# Side-chain substitutions in a minibinder for ribosomal RNA large subunit methyltransferase H

The target is ribosomal RNA large subunit methyltransferase H from the Terrabacteria group.

Target sequence: MKKLWILSVGTIKETYLTSGIAEYAKRLKPYFDLEIVEVAEETCKKKPSEGDILQIQAEEGKRLLAKIPDRAWIYVLDQEGTQLTSLEFSSLLEKSLTYQNEAIAFVIGGSWGLSQAVKERAKSRLSFSRLTFPHQLMRLIFLEQLYRAVSIIHNSDYHK

Starting binder sequence: GREEFAERLRPRRAERVRAALEEEGVDNEEDAAEFVEFMVDFMANFAFDLNGNFIATDDYDDEESAFAFSLRFFGKVVKMWAKHEKELEERAQ

Here is the predicted structure of the unmutated complex.
């Protein structure tokens, strides 16, 4: 069973998000040895400078990278990344599961996004929409997209 | 079946999401249209009950219950997204 990591910054307090995330994580367990990791969000002033933002990104990035296996194949979720349809994401996932020996890690940034260091460590930067979503909503979106990709691979009728 | 259920709900869900975007003052028509399509596709196979519990679409009693259960989620997600868009505009100043 393939080891799959999902790493994100911060915690989610809203029940409508956490219950959906938990349900999709449960549905994914038959397919993956799933590791869901949250790292601490960095404290932010109400009006941070550009320098403050870079520091927040750097600290959160260090926390993320410290949790990822050294040789993991890393994908980051980034609005400026390669936009994939669900079929394209399923193909990417299937190839990674078939041809990669290393653990796979998906990384979701916090409110200010990911550091350049995290982005440079990644093999690919992925997107599901040109729209920018709050990071808490993006976590639910990603877990649904991951389950949707698995459903396509296994010819389930979940995806239309 | 479940597929037909979701397809009958799609236009009603799209209309509700669109209305929520208007209520939140989202005026970029291209972004709004893309958000509606993305969100309705994203939610095709799930909803939340009146207490906020996750429900797969095959747990619904009927089409009206499934639609009613999704209304709270749409309102919350649209508000969250609209607030996020406003924050991004402020950051870009």
């Amino acid at each position: 069973m393939k080891k799959l990591w999902i790493l994100s910054v911060g915690t989610i307090k809203e029940t409508y998000l956490t219950s959906g995330i938990a349900e999709y994580a449960k549905r994914l367990k038959p397919y993956f040895d799933l590791e869901i990791v949250e790292v601490a969000e960095e404290t932010c002033k109400k009006k941070p400078s550009e320098g403050d933002i870079l520091q927040i990104q750097a600290e959160e990035g260090k926390r993320l990278l410290a949790k990822i296996p050294d040789r993991a194949w890393i994908y980051v979720l980034d609005q400026e990344g390669t936009q994939l349809t669900s079929l394209e994401f399923s193909s990417l996932l299937e190839k990674s599961l078939t041809y990669q020996n290393e653990a796979i890690a998906f990384v979701i940034g916090g409110s200010w996004g990911l550091s350049q260091a995290v982005k440079e460590r990644a093999k690919s930067r992925l997107s599901f929409s040109r729209l920018t979503f709050p990071h808490q909503l993006m976590r639910l979106i990603f877990l649904e997209q991951l389950y949707r990709a698995v459903s396509i691979i296994h010819n389930s009728d979940y995806h239309k | 079946g479940r597929e037909e259920f979701a397809e009958r709900l799609r236009p009603r869900r799209a209309e509700r999401v669109r209305a929520a975007l208007e209520e939140e003052g989202v005026d970029n028509e291209e972004d709004a249209a893309e958000f509606v399509e993305f969100m309705v596709d994203f939610m095709a196979n799930f909803a939340f009950d009146l207490n906020g519990n996750f429900i797969a679409t095959d747990d619904y009693d009927d089409e009206e219950s499934a639609f009613a259960f999704s209304l709270r989620f749409f309102g919350k997600v649209v508000k969250m997204w609209a607030k996020h868009e406003k924050e991004l505009e402020e950051r870009a100043q």

All structures and binding outcomes described here are computed predictions, not measurements.

## 1. Mutant H84I

His84, in the binder's third helix, rests against Thr132, Phe133 and Pro134 in a target loop. The H84I mutant, set against the starting design, is predicted to be a much weaker binder.

Isoleucine still reaches Thr132 and Pro134 but misses Phe133, and the binder's Arg91 loses its hydrogen bond to the backbone of target Ser111. A flat ring probably fits this loop better than a branched aliphatic group does. His84 stays.

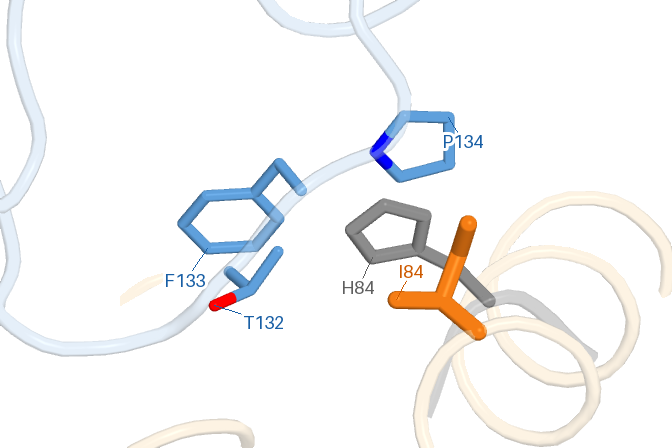
H84I beside target Thr132, Phe133 and Pro134, with the old side chain in gray, the new one in orange and target residues in blue. In every panel, a dashed line is a polar contact in that particular model; the text goes by what most predictions agree on, which may be fewer bonds.

## 2. Mutant E30W

Glu30, in the second helix, only grazes the target's Arg130. In comparison to the starting design, still the best so far, the binder carrying E30W shows a loss of predicted affinity.

Tryptophan makes the same marginal contact. A large hydrophobic ring may be a liability at the edge of the interface, where it finds little to bury itself against. The substitution is discarded.

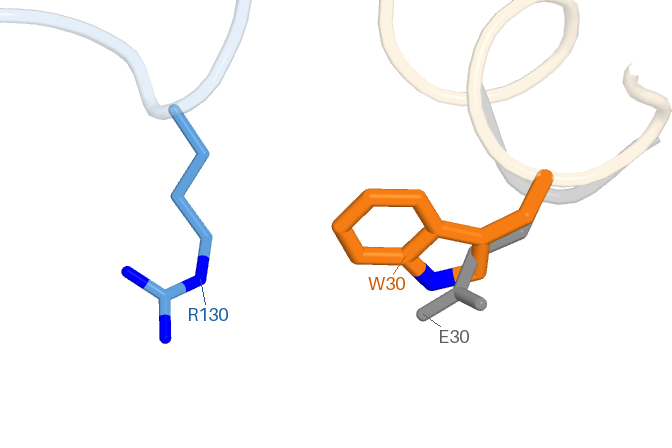
E30W near the target's Arg130.

## 3. Mutant A47T

Ala47, at the end of the second helix, has no lasting contact with the target. With A47T, the binder is expected to bind more avidly than the best design so far.

Threonine makes no lasting contact either, but the binder loop that follows it settles differently. Phe48 now meets target Gly20, while Phe54 reaches Arg27 and exchanges its packing against Ser19 for a backbone hydrogen bond to that residue. Farther away, the binder's Phe73 leaves target Leu140. The benefit seems indirect, perhaps because the β-branched threonine alters how the helix leads into the loop. A47T is carried forward.

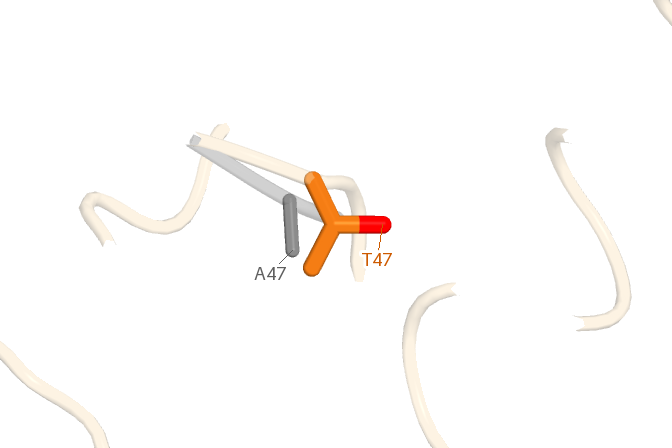
A47T, with no target residue near enough to be shown.

## 4. Mutant D41L

Asp41, in the second helix, forms a hydrogen bond through its backbone to the target's Arg148. Under D41L, the computed affinity falls below that of the best design so far.

The backbone bond survives, since it does not need the side chain. Elsewhere in the binder, Phe73 regains target Leu140, but Phe54 loses its hydrogen bond to Ser19. A likely explanation is that a carboxylate suits the neighborhood of a positively charged arginine better than a hydrocarbon does. Asp41 is retained.

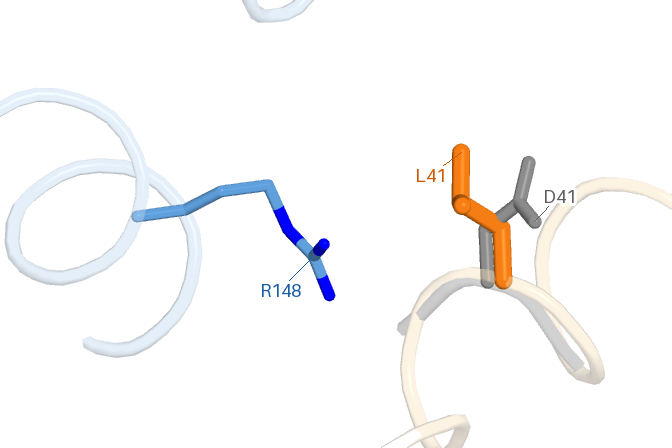
D41L next to the target's Arg148.

## 5. Mutant E30N

E30N shortens and neutralizes the binder's Glu30, which lies just within reach of target Arg130. With this substitution, the modelled hold on the target is essentially the same as in the best design so far.

Asparagine also merely brushes Arg130. Taken with E30W, this suggests that the charge is dispensable in this arrangement, and that a modest polar group is tolerated where a bulky aromatic one is not. Glu30 remains.

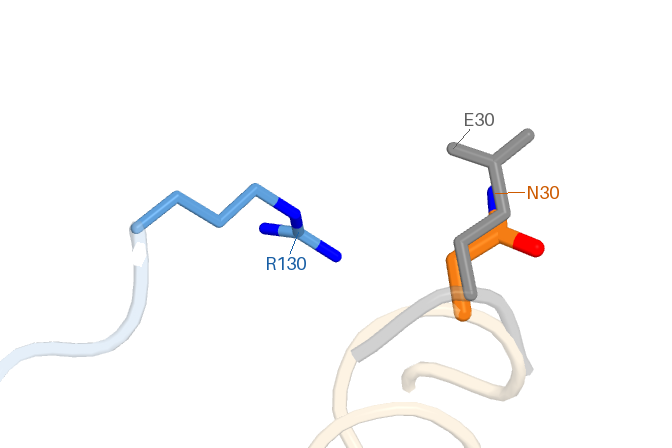
E30N near the target's Arg130.

## 6. Mutant N45Y

Asn45, late in the second helix, lies against target Tyr158 and forms hydrogen bonds to its backbone and to Lys160. The N45Y mutant is predicted to be a weaker binder than the best design so far.

Tyrosine spreads across target Glu144, Arg148, Tyr158 and His159 but makes neither hydrogen bond. Although the binder gains contacts through Arg2, Phe46 and Phe73, it loses the backbone bonds from Asp41 to Arg148 and from Phe54 to Ser19. The extra surface apparently cannot repay the loss of well-placed polar interactions, and Asn45 is kept.

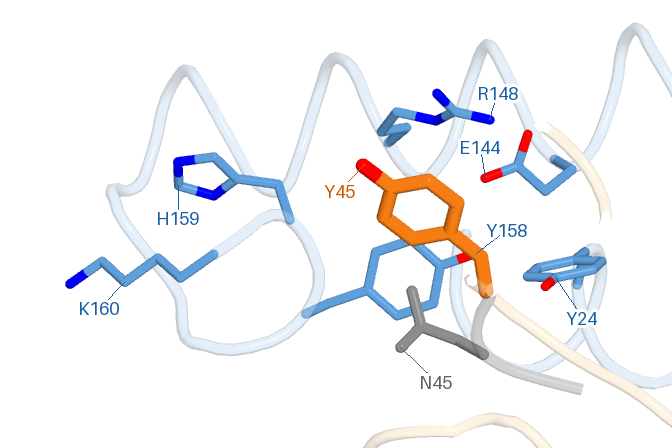
N45Y among target Tyr24, Glu144, Arg148, Tyr158, His159 and Lys160.

## 7. Mutant M80V

Met80, in the third helix, leans on the target's Pro134. In comparison to the best design so far, the binder carrying M80V shows reduced affinity in the prediction.

Valine still touches Pro134, but the binder's Phe54 leaves target Arg27, and Arg91 loses its bond to Ser111. The short side chain may fill this hydrophobic site less well than flexible methionine, and valine is also less favorable in a helix. Met80 stays.

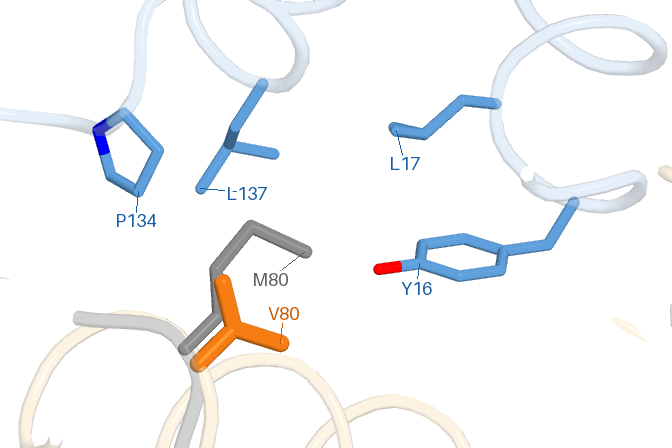
M80V with target Tyr16, Leu17, Pro134 and Leu137.

## 8. Mutant N45D

N45D puts a carboxylate in place of the binder amide that forms hydrogen bonds to target Lys160 and the Tyr158 backbone. With this substitution, the binder is expected to bind far less avidly than the best design so far.

Aspartate forms a salt bridge with target Arg148, but it also sits close to the negatively charged Glu144, and the original hydrogen bonds disappear. Both replacements at this position thus give up the amide's bonds, and charge repulsion plausibly makes this one the more costly. The mutant is set aside.

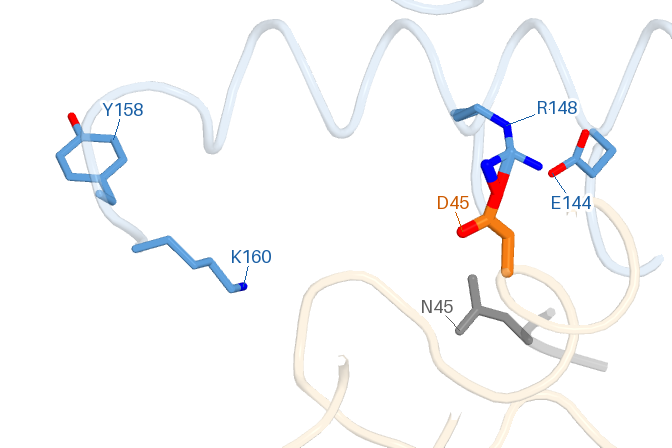
N45D among target Glu144, Arg148, Tyr158 and Lys160.

## 9. Mutant F48H

Phe48, in the loop after the second helix, contacts the target's Tyr16 and Gly20. Under F48H, the predicted affinity stays about level with that of the best design so far.

Histidine makes no persistent contact, and the binder adopts a different position on the target. Its Phe42 trades target Ile141 for Tyr24, and Asn45 engages Glu144 and Arg148, while Phe38 leaves Phe128 and Asp41 loses its backbone bond to Arg148. These gains and losses may roughly cancel. F48H is not adopted.

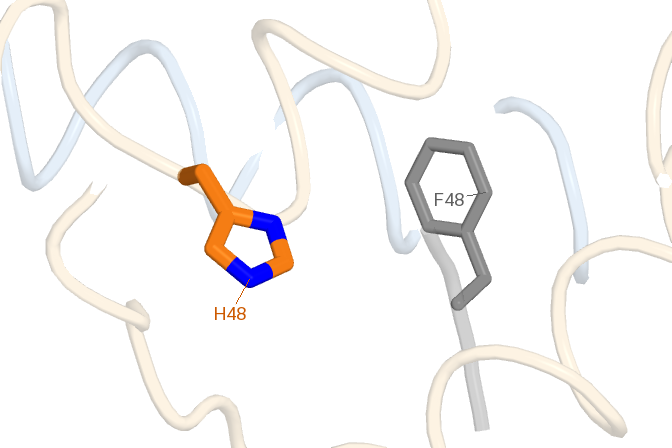
F48H, with the earlier binder superimposed on the mutant's pose and no target residue near enough to be shown.

## 10. Mutant A6P

Ala6, in the first helix, makes only glancing contact with the target's Lys160. With A6P, the computed grip on the target is much the same as in the best design so far.

Proline has no regular partner on the target. It usually disrupts helices, but may be tolerated here because it lies near the start of one that contributes little to the interface. Ala6 is left in place.

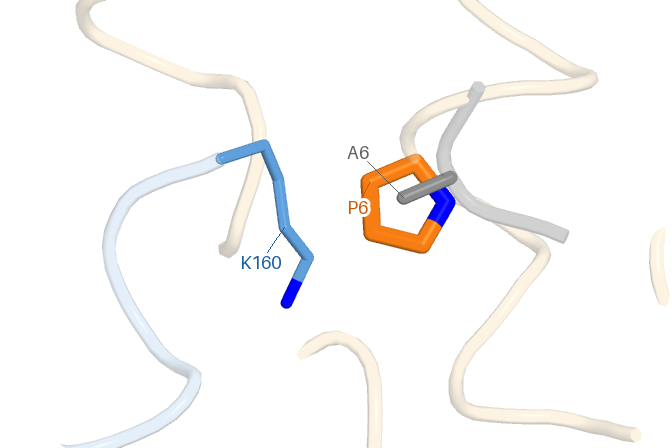
A6P near the target's Lys160.

## 11. Mutant N53L

Asn53, in the binder loop, lightly touches the target's Ser19. The N53L mutant, set against the best design so far, is predicted to be a far weaker binder.

Leucine touches Ser19 just as lightly, and the binder even gains contacts through Glu3, Phe46 and Phe73, so the contacts do not explain the result. Asparagine often stabilizes turns, and leucine may be unable to support the same loop shape. Asn53 is retained.

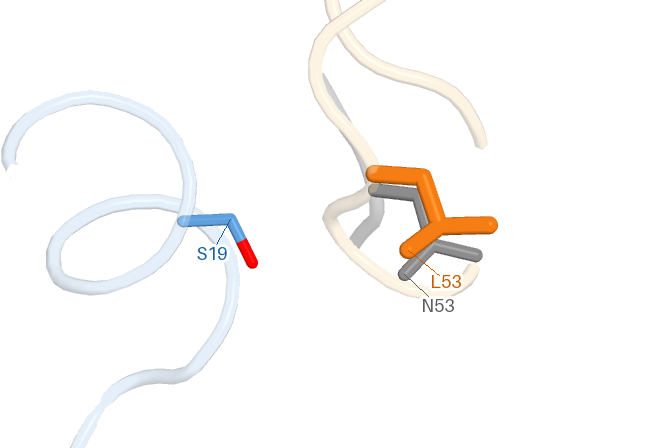
N53L beside the target's Ser19.

## 12. Mutant G52N

Gly52, in the same loop, skims the target's Thr15, Tyr16 and Ser19. In comparison to the best design so far, the binder carrying G52N shows a large loss of modelled affinity.

Asparagine makes no lasting contact, and nearby Phe54 loses both its backbone bond to target Ser19 and its contact with Arg27. The binder's Arg2 and Phe73 gain contacts, evidently without compensating. Glycine probably permits a backbone conformation, or a close approach, that a side chain hinders. Gly52 stays.

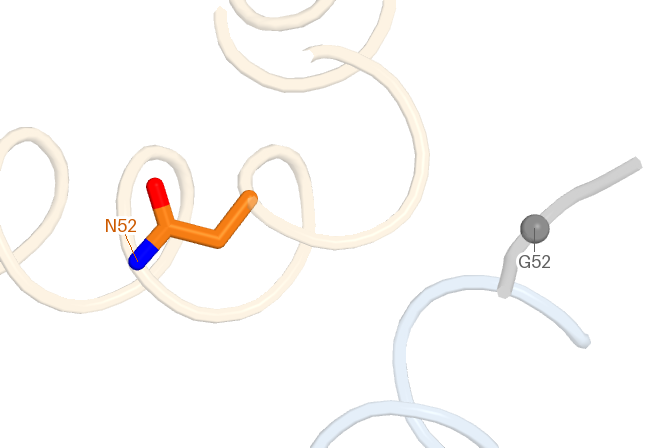
G52N, with the earlier binder superimposed on the mutant's pose and no target residue near enough to be shown.

## 13. Mutant F38Y

Phe38, in the second helix, nestles among target Phe128, Ser129, Phe133 and Ile141. With F38Y, the binder is expected to bind less avidly than the best design so far.

Tyrosine gains a hydrogen bond to target Gln145 but loses Phe128. The binder's Phe46 and Phe54 also leave Tyr24 and Arg27, respectively, although Glu30 and Phe73 gain contacts. Fitting a hydroxyl into this largely hydrophobic pocket may cost more than its hydrogen bond returns. Phe38 is kept.

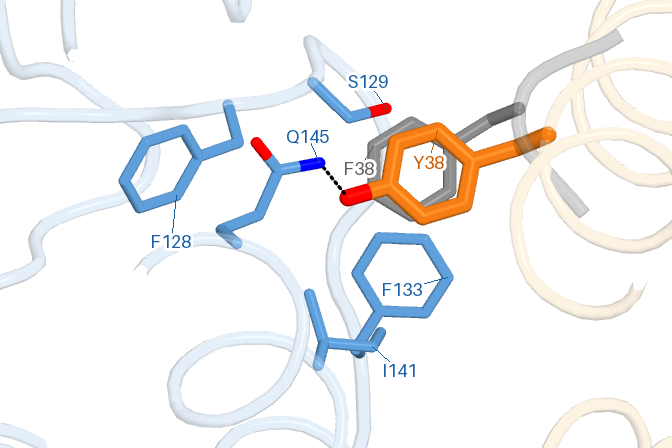
F38Y among target Phe128, Ser129, Phe133, Ile141 and Gln145.

## 14. Mutant R13Y

Arg13, in the first helix, has no persistent contact with the target. Under R13Y, the predicted affinity rises above that of the best design so far.

Tyrosine does not engage the target either, yet the binder settles into a new position. Its Glu30 forms a salt bridge with target Arg130, and Asp41 replaces its backbone bond to Arg148 with a salt bridge. Phe42 moves from target Ile141 to Tyr24, and Phe38 leaves Phe128. The effect is presumably indirect, perhaps arising from altered packing within the binder that improves charge pairing across the interface. R13Y is carried forward alongside A47T.

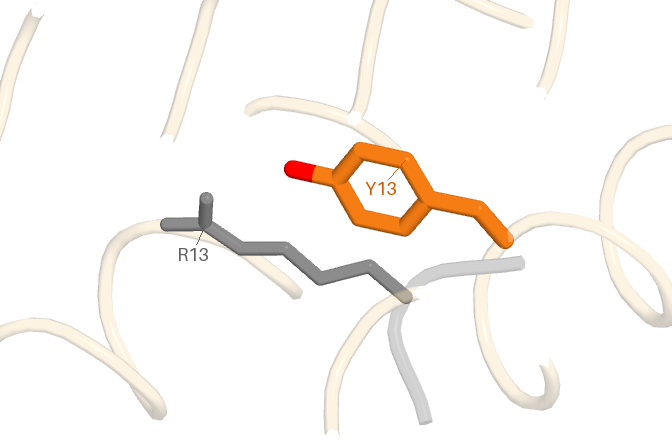
R13Y, with the earlier binder superimposed on the mutant's pose and no target residue near enough to be shown.

## 15. Mutant F35L

Phe35, in the second helix, lies against the target's Leu131 and Phe133. With F35L, the predicted hold on the target is about the same as in the best design so far.

Leucine keeps Leu131 but no longer reaches Phe133, and the binder's Arg91 loses its bond to target Ser111. Hydrophobic cover over Leu131 may be most of what this position needs to supply. Phe35 remains.

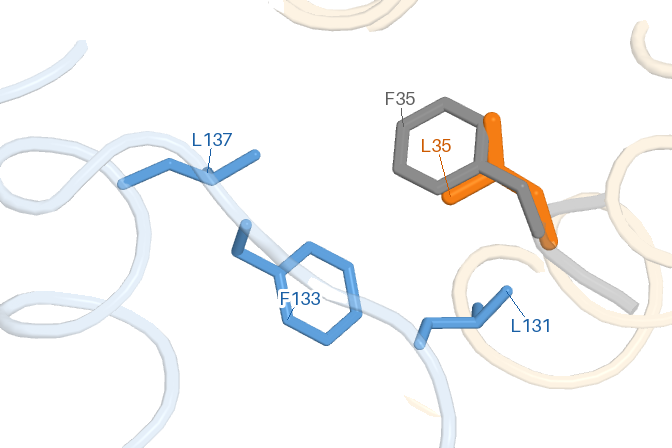
F35L with target Leu131, Phe133 and Leu137.

## The final design and what the target favors

The best design overall combines R13Y and A47T. It is predicted to bind far more strongly than the starting design, and its interface is modelled with confidence.

Final binder sequence: GREEFAERLRPRYAERVRAALEEEGVDNEEDAAEFVEFMVDFMANFTFDLNGNFIATDDYDDEESAFAFSLRFFGKVVKMWAKHEKELEERAQ

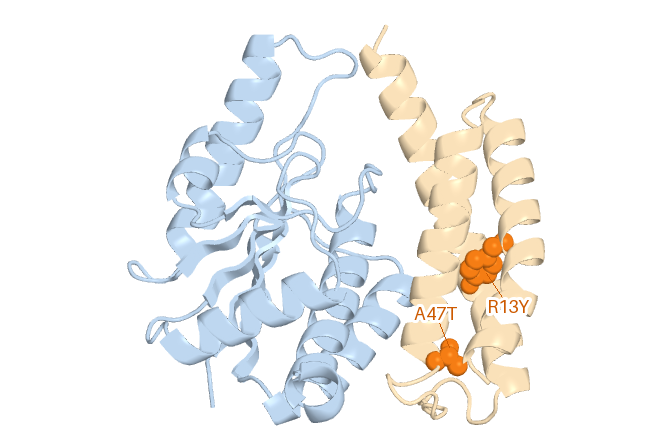
The final complex, with the target in pale blue, the binder in pale orange and the side chains that differ from the start as orange spheres.

The predictions favor a hydrophobic core built from the binder's second and third helices. Phe35, Phe38, Phe42, Phe73, Val77 and Met80 cover a target surface that includes Tyr16, Leu131, Phe133, Pro134, Leu137, Leu140 and Ile141. Position 38 does better with phenylalanine than tyrosine, and position 80 with methionine than valine, whereas position 35 accepts leucine. Histidine at 84, fitted against target residues 132 to 134, is strongly preferred to isoleucine.

Around this core, the models favor matched polar groups. The binder's Glu30, Asp31 and Glu34 pair with target Arg130, and Asp41 pairs with Arg148. Position 45 is best served by its neutral amide, which in the final complex forms a hydrogen bond to target Glu144. Aspartate or tyrosine there, leucine at 41 and tryptophan at 30 are all choices to avoid.

The predictions also reward residues that appear to position the interface without forming it. Tyr13 and Thr47 improve the design with no lasting target contact, and the loop is best left with Gly52 and Asn53, whose tested replacements carry large predicted penalties despite how little either residue touches the target.